Designing a minibinder against a TetR/AcrR family regulator

How can a small protein grip a helical surface where greasy side chains lie beside charged and polar ones? It must cover the nonpolar surface while leaving polar groups either a partner or access to water. That is the problem posed by this site on a TetR/AcrR family transcriptional regulator from Actinomycetes.

Target sequence: MARDTRQRMIAQAALLFRGRGYAGTGIREIAEAAGANRGVIYHHFPGGKAEVATEVLASVDSMVSPAIAAVCATQDPVPAMHAILAATKFVMTGGEQPPGCTVAAITLGAGPDEPALHTLTRDIFRRWRTPFRECLQRNGFDDDTATNLATLLIAGMEGALVLCRAEDTTEPLDQVAAALEHALTRTN

Starting binder, 68 residues: MSEEEKELDEIAKEYMNIYNDGFAVLAVAAEKKKSGKPNFDIEDITEEDMKKGREIAKKQFIEYLKKI

Modelled complex:
């Protein structure tokens, strides 16, 4: 079950990066969380933590990007926004790690020696915004407004997650949703 | 069920247990409009909806695993 072990390491690394930050997570911690030793990690990921992070980003985005796209393709902007922020509340559950966004954690923690991670996280955040921008455009918003509101959705979601973690509540996500609903109904 | 299908199913189950039901919520929202139902309202999600959403999310991850 080499694929099973590899995927378990990726899943555990994603949770650790989210909770402890990218810079604050070591290969030993990933190995222990996955029930493996350091040698097993280096066997699967000869490039070390940066290679693990690359695979973590691919795995997380394989689920997040299509899910956002599907909601935005089928819902009007206000219900799409509510679905995305309601889904985000579920990062307050699950495992021993604090809430947060794994992609944001890698963005903030990757150093100048890891430019590939910077490129990957940039492209992911662009992919997350694109479907909502297009949903807005289909619903009568001009291009600049749609771009700004799609940026506000993802920035608001990320900022709300920081506040949720600091305050131990999902209330900031509700507050961002209320502010976005106001903006979505006044700006068109 | 083939040995590969069993392996992919077990990997996907573990993935879904580790992450959360957020993907199920998004899947429910997408499916309601496709089936001709009204726009998404979080207050209307049932446990049956969530069961369907979890299966959709699991299948999505299995398809990802098949591509890599």
């Amino acid at each position: 079950m080499a694929r099973d072990t590899r995927q378990r390491m990726i899943a555990q690394a994603a949770l650790l990066f989210r909770g402890r930050g990218y810079a604050g997570t070591g290969i030993r911690e990933i190995a222990e969380a996955a029930g493996a030793n350091r040698g097993v990690i280096y066997h699967h990921f000869p490039g070390g933590k940066a290679e693990v992070a690359t695979e973590v980003l691919a795995s997380v985005d394989s689920m997040v990007s299509p899910a956002i796209a599907a909601v935005c393709a089928t819902q009007d902007p206000v219900p799409a926004m509510h679905a995305i922020l309601a889904a985000t509340k579920f990062v307050m559950t699950g495992g021993e790690q604090p809430p947060g966004c794994t992609v944001a954690a890698i963005t903030l923690g990757a150093g100048p020696d890891e430019p590939a991670l910077h490129t990957l996280t940039r492209d992911i955040f662009r992919r997350w915004r694109t479907p909502f921008r297009e949903c807005l455009q289909r619903n009568g918003f001009d291009d600049d407004t749609a771009t700004n509101l799609a940026t506000l959705l993802i920035a608001g979601m990320e900022g709300a997650l920081v506040l949720c973690r600091a305050e131990d509540t999902t209330e900031p996500l509700d507050q961002v949703a209320a502010a976005l609903e106001h903006a979505l109904t006044r700006t068109n | 069920m083939s040995e590969e299908e069993k392996e992919l199913d077990e990997i996907a189950k573990e993935y879904m247990n580790i992450y959360n039901d957020g993907f199920a919520v998004l899947a429910v929202a997408a499916e309601k409009k496709k089936s001709g139902k009204p726009n998404f309202d979080i207050e209307d999600i049932t446990e049956e909806d969530m069961k369907k959403g979890r299966e959709i999310a699991k299948k999505q991850f299995i398809e990802y695993l098949k591509k890599i």

All structures and outcomes here are computed predictions, and real binding may differ. Each design is compared with the baseline, the best so far, and its substitutions are kept only if it scores above that baseline. Substituted residues belong to the binder, and the residues they touch belong to the target.

1. Q: Loop residue N39 hydrogen-bonds to target D76 and touches P79, while L65 in helix 3 rests on Q7. What do N39F and L65N do? A: The design scores far below the baseline. F39 touches H82 instead, N65 has no steady partner, and binder F40 loses its backbone bond to Q75. Losses at either site could be responsible.

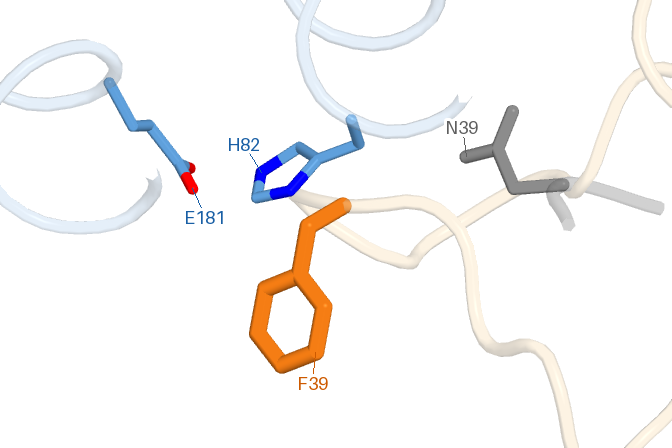
N39F near target H82 and E181, with the old binder laid onto the new pose, the old side chain gray, the new one orange and target residues blue. In every panel, a dashed line is a polar contact in that particular model; some don't hold up in repeat predictions, and the text doesn't count them.

2. Q: Y15 in helix 1 lies against target M63, and terminal I68 grazes Q7. How do Y15N and I68Q fare? A: They score above the baseline and are carried forward. N15 hydrogen-bonds to Q7, Q68 skims R6 and E55, and binder Y19 now covers M63. Plausibly, the binder gains a polar bond without leaving the methionine bare.

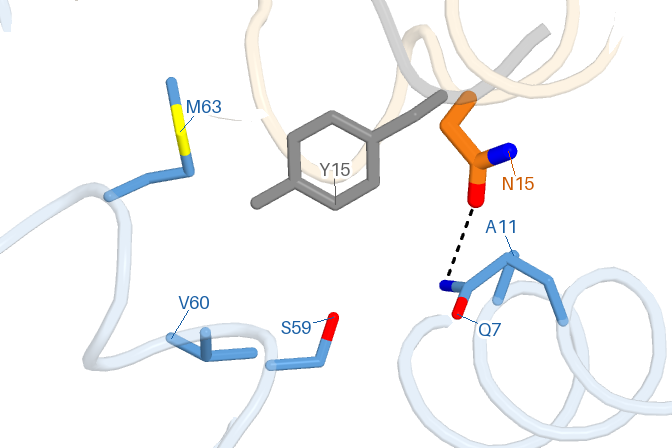
Y15N among target Q7, A11 and M63.

3. Q: E4 in helix 1 forms a salt bridge with target R3, loop residue F40 covers P79 and A83, and Q60 in helix 3 bonds to the backbone of S62 and M63. What follows from E4R, F40L and Q60H? A: The result scores below the baseline. R4 puts a positive charge beside R3, L40 makes only a backbone bond to Q75, and H60 keeps the bond to S62. Repulsion and lost loop packing are likely costs.

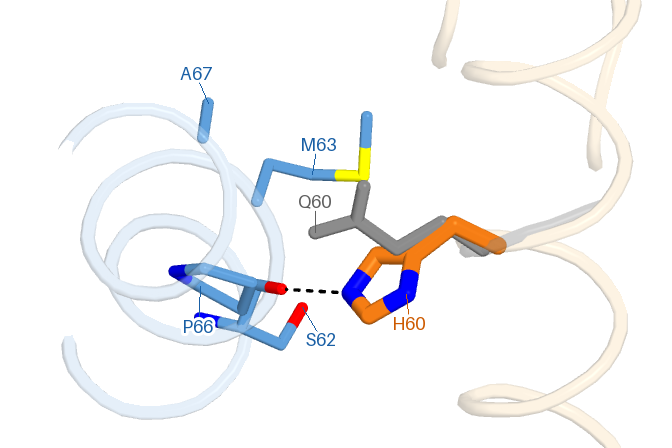
Q60H beside target S62, M63 and P66.

4. Q: F23 in helix 2 touches target M63, V64 and A67, and in this baseline N39 meets V78 and hydrogen-bonds to E181. What about F23M and N39K? A: The design scores about level with the baseline, which stays. M23 keeps the same partners, while K39 touches H82 and forms a salt bridge with E181. Both positions seem to allow some variety, unless opposing effects cancel.

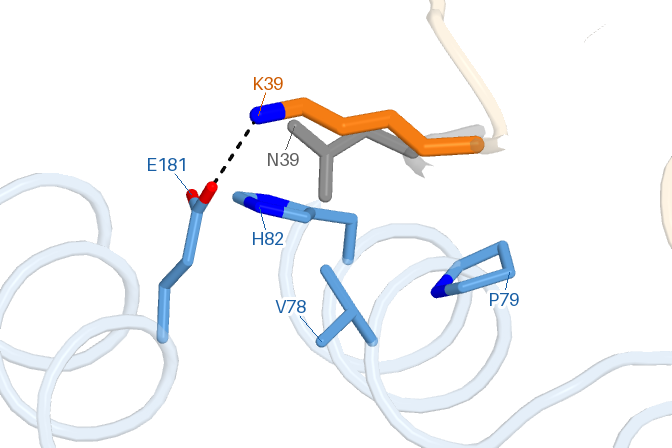
N39K with target V78, H82 and E181.

5. Q: I11 in helix 1 contacts target R3, D4 and Q7, loop residue P38 has no steady partner, and F40 covers P79 and A83. Where do I11D, P38V and F40V land? A: They score far below the baseline. D11 sits near the likewise negative D4, V38 remains unengaged, and V40 meets Q75 instead. Charge repulsion and a smaller loop side chain may both hurt.

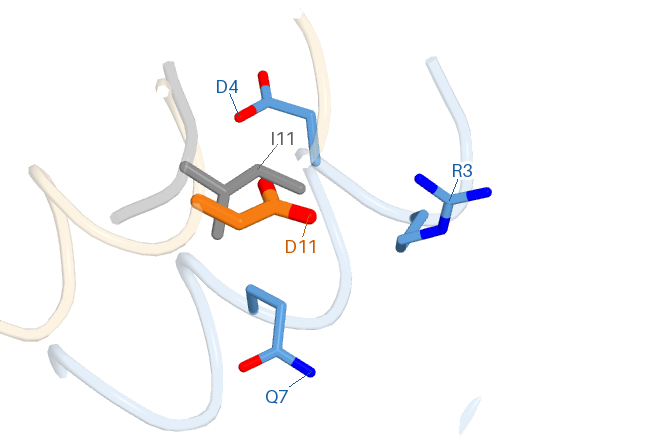
I11D beside target R3, D4 and Q7.

6. Q: L8 in helix 1 leans on target R3, and A57 in helix 3 just reaches M63. What happens with L8V and A57L? A: This pair scores far below the baseline. V8 hardly reaches R3, and although L57 contacts M63, binder Q60 loses its bonds to the target backbone. Valine may be too short, or leucine may crowd its neighbors.

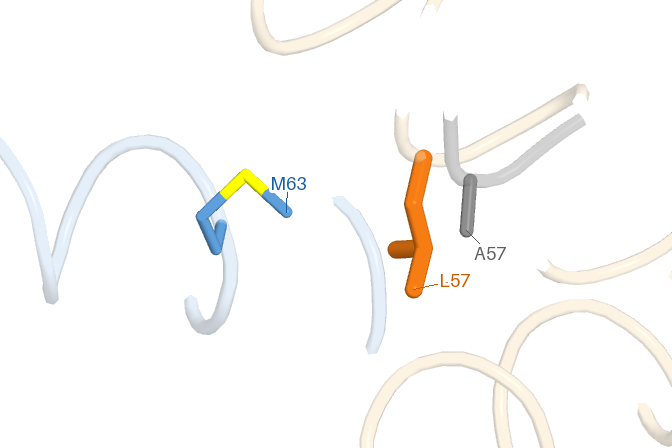
A57L next to target M63.

7. Q: F23 touches target M63, V64 and A67; A30, also in helix 2, meets A70, V71 and T74; Q60 bonds to S62 and M63. What do F23L, A30V and Q60K bring? A: The design scores above the baseline and replaces it. L23 keeps only M63, V30 rests on A70 and V71, and K60 loses steady contact. Valine may fill the nonpolar patch better, and helix 1 gains contacts with target R8, A11 and M63, but no single cause is isolated.

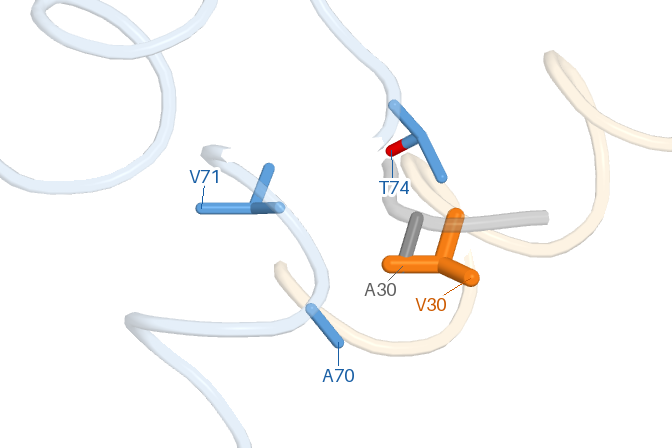
A30V with target A70, V71 and T74.

8. Q: E7 in helix 1 bonds to the backbone of target M1 and lies against D4, while K33 in helix 2 touches T74. Do E7D and K33Q matter? A: Together they score below the baseline. D7 has no steady contact, whereas Q33 still touches T74. The shorter reach of aspartate is a plausible cause, though losing the lysine could also count.

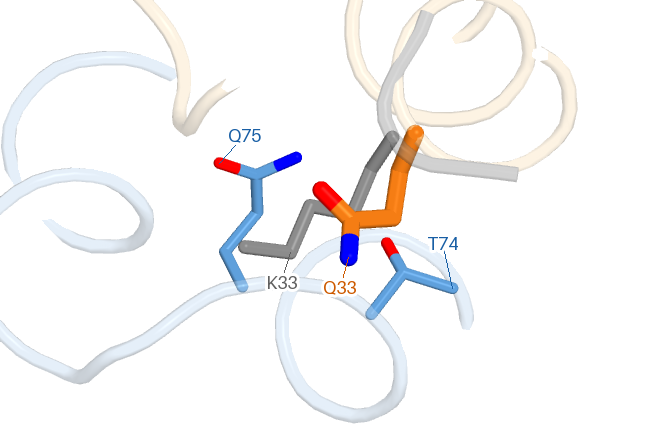
K33Q near target T74 and Q75.

9. Q: M16 in helix 1 touches target M63, K33 meets T74, and K66 in helix 3 grazes R3. How about M16W, K33Q and K66M? A: This design scores below the baseline. Neither W16 nor M66 holds a contact, and Q33 stays on T74. Lost packing against M63 may matter, as may K33Q, which design 8 shares.

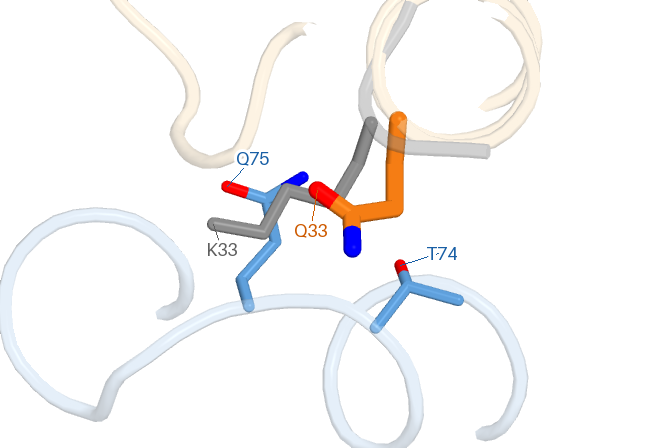
K33Q alongside target T74 and Q75.

10. Q: E7 bonds to target M1, I11 contacts R3, D4 and Q7, and F40 now spans P79, H82, A83 and A86, with a backbone bond to Q75. What comes of E7K, I11Q and F40W? A: The combination scores far below the baseline. K7 touches M1 without the bond, Q11 keeps only D4, and W40 loses Q75 and P79. The binder also shifts on the target, suggesting a disturbed fit across the site.

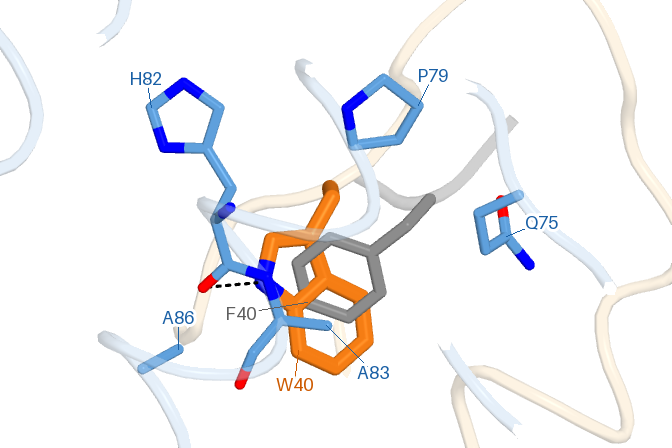
F40W among target Q75, P79, H82, A83 and A86.

11. Q: L8 leans on target R3, F40 covers the patch around A83, and L65 rests on Q7. What is the effect of L8V, F40M and L65K? A: They score far below the baseline. V8 loses R3, M40 only brushes P79 and H82, and K65 retains Q7. Flexible methionine probably replaces a flat ring poorly, and fading contact with R3 may add to the cost.

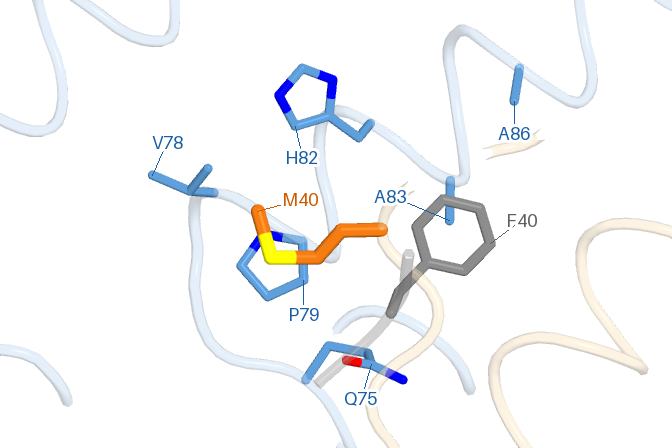
F40M near target P79, H82 and A83.

12. Q: With L23 on target M63 and F40 on the patch around A83, what do L23K and F40W yield? A: The pair scores far below the baseline. K23 still touches M63, but W40 keeps only A83. The larger ring may fit badly, and lysine brings a charge to a largely nonpolar neighborhood.

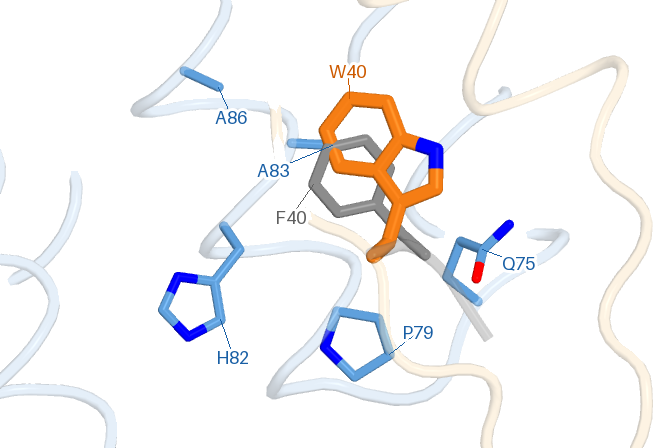
F40W beside target H82, A83 and A86.

13. Q: D21 in helix 2 touches target F90, N39 bonds to D76, and F61 in helix 3 lies on M63. How do D21N, N39Q and F61A compare? A: They score far below the baseline. N21 and A61 keep their partners, while Q39 touches P79 but loses D76. The missing hydrogen bond and the loss of a ring at position 61 are both reasonable suspects.

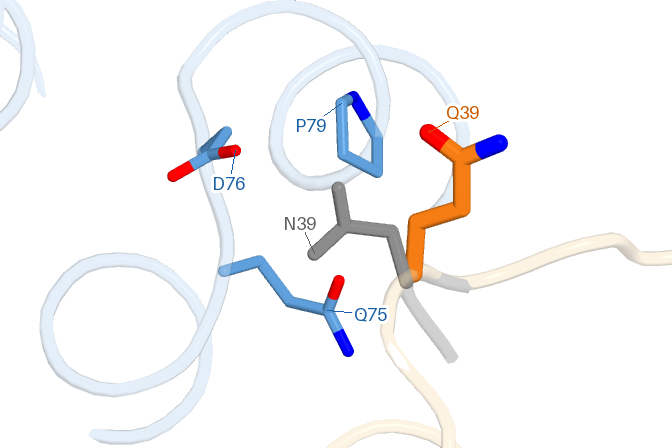
N39Q with target Q75, D76 and P79.

14. Q: N15 bonds to the backbone of target Q7, Y19 covers V60, M63 and V64, and G22 in helix 2 grazes A87 and F90. What about N15L, Y19F and G22V? A: The design scores far below the baseline. L15 touches Q7 without the bond, F19 keeps its partners, and V22 presses on A87 and F90. The lost bond may matter, or valine may crowd a gap suited to glycine.

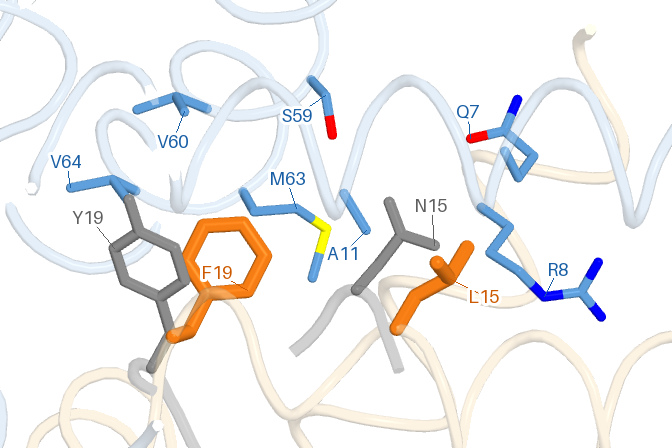
Y19F and N15L among target Q7, A11, V60, M63 and V64.

15. Q: V30 rests on target A70 and V71, N39 bonds to D76, and F40 covers the patch around A83. Where do V30A, N39P and F40L lead? A: The result scores below the baseline. A30 keeps both partners, but P39 and L40 only skim the target. A loosened loop is the likeliest explanation.

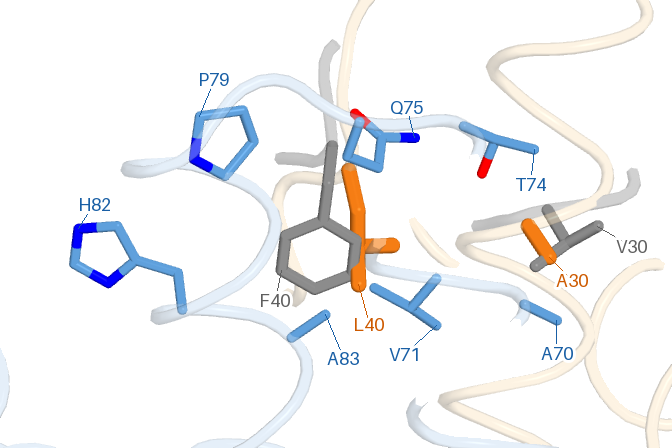
F40L and V30A with target A70, V71, Q75 and A83.

16. Q: I11 contacts target R3, D4 and Q7, F40 spans the patch around A83, and F61 lies on M63. What do I11Q, F40Y and F61L change? A: This set scores below the baseline. Q11 keeps only D4, Y40 holds only Q75 and A83, and L61 stays on M63. Thinner packing at positions 11 and 40 probably contributes.

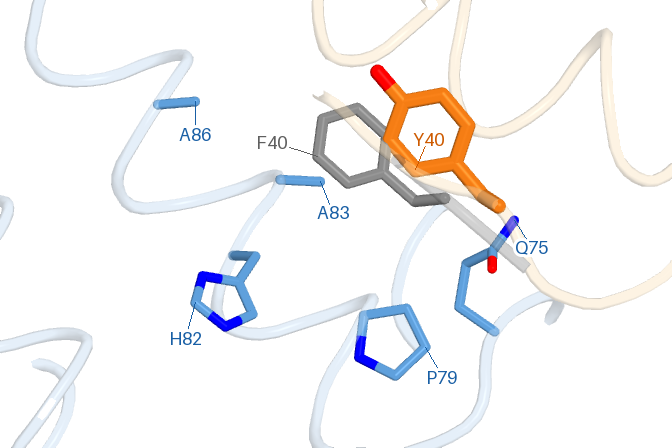
F40Y among target Q75, H82, A83 and A86.

17. Q: I11 sits by target R3, D4 and Q7, I18 in helix 1 touches L15 and R18, and F61 meets M63. What follows from I11Y, I18L and F61P? A: The design scores far below the baseline. The binder shifts, taking Y11 to Q12 and E96 and L18 to G94, while P61 loses contact. Proline may disrupt helix 3, and tyrosine may be too bulky at position 11.

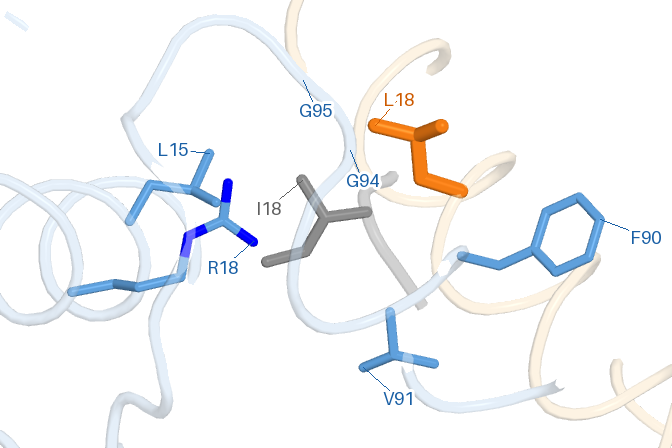
I18L near target L15, R18 and G94.

18. Q: I11 contacts target R3, D4 and Q7, V25 in helix 2 touches F90, and F61 lies on M63. How do I11L, V25I and F61W fare? A: They score above the baseline and are carried forward. L11 meets D4, Q7 and R8, I25 reaches A87 as well as F90, and W61 stays on M63. Reshaped or larger nonpolar side chains plausibly fit more closely, though none can be credited alone.

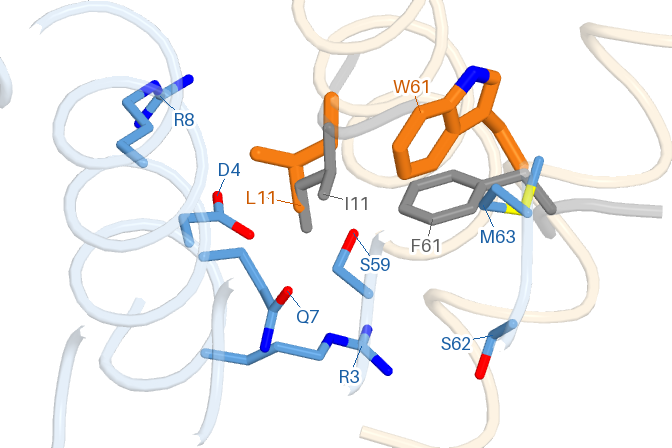
I11L and F61W with target D4, Q7, R8 and M63.

The best overall is design 18, which scores far above the start and has a confidently predicted interface. It carries I11L, Y15N, F23L, V25I, A30V, Q60K, F61W and I68Q.

Final sequence: MSEEEKELDELAKENMNIYNDGLAILAVAVEKKKSGKPNFDIEDITEEDMKKGREIAKKKWIEYLKKQ

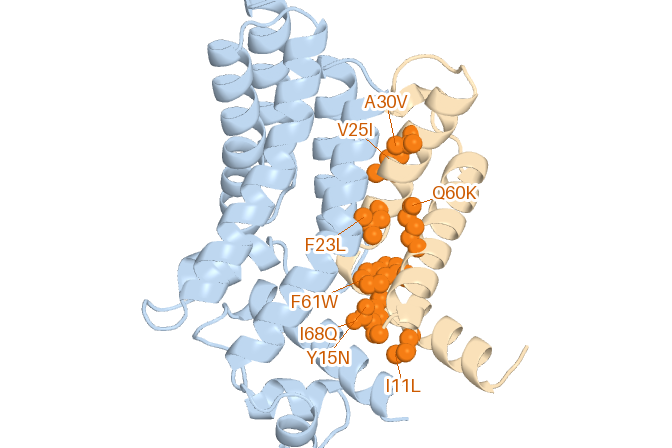
The whole final complex, with the target pale blue, the binder pale orange and side chains that differ from the start as orange spheres.

What does this target want from a binder? Since substitutions always come in groups here, each preference is an inference. The predictions favor a nonpolar center, with binder Y19, L23, I25, L26 and V30 covering the target surface around M63, V64, V71, A87 and F90. They also favor a large aromatic side chain at binder position 61, against target M63. In the binder's loop, they favor phenylalanine at 40 and a polar residue at 39 that can reach target D76 or E181.

Along binder helix 1, the predictions favor glutamates at 4 and 7, leucine at 8, leucine or isoleucine at 11, and asparagine at 15. They disfavor designs that put like charges beside target R3 or D4, shorten binder L8, place a polar or aromatic residue at 11, remove the ring at 61, or replace F40, even with another aromatic side chain.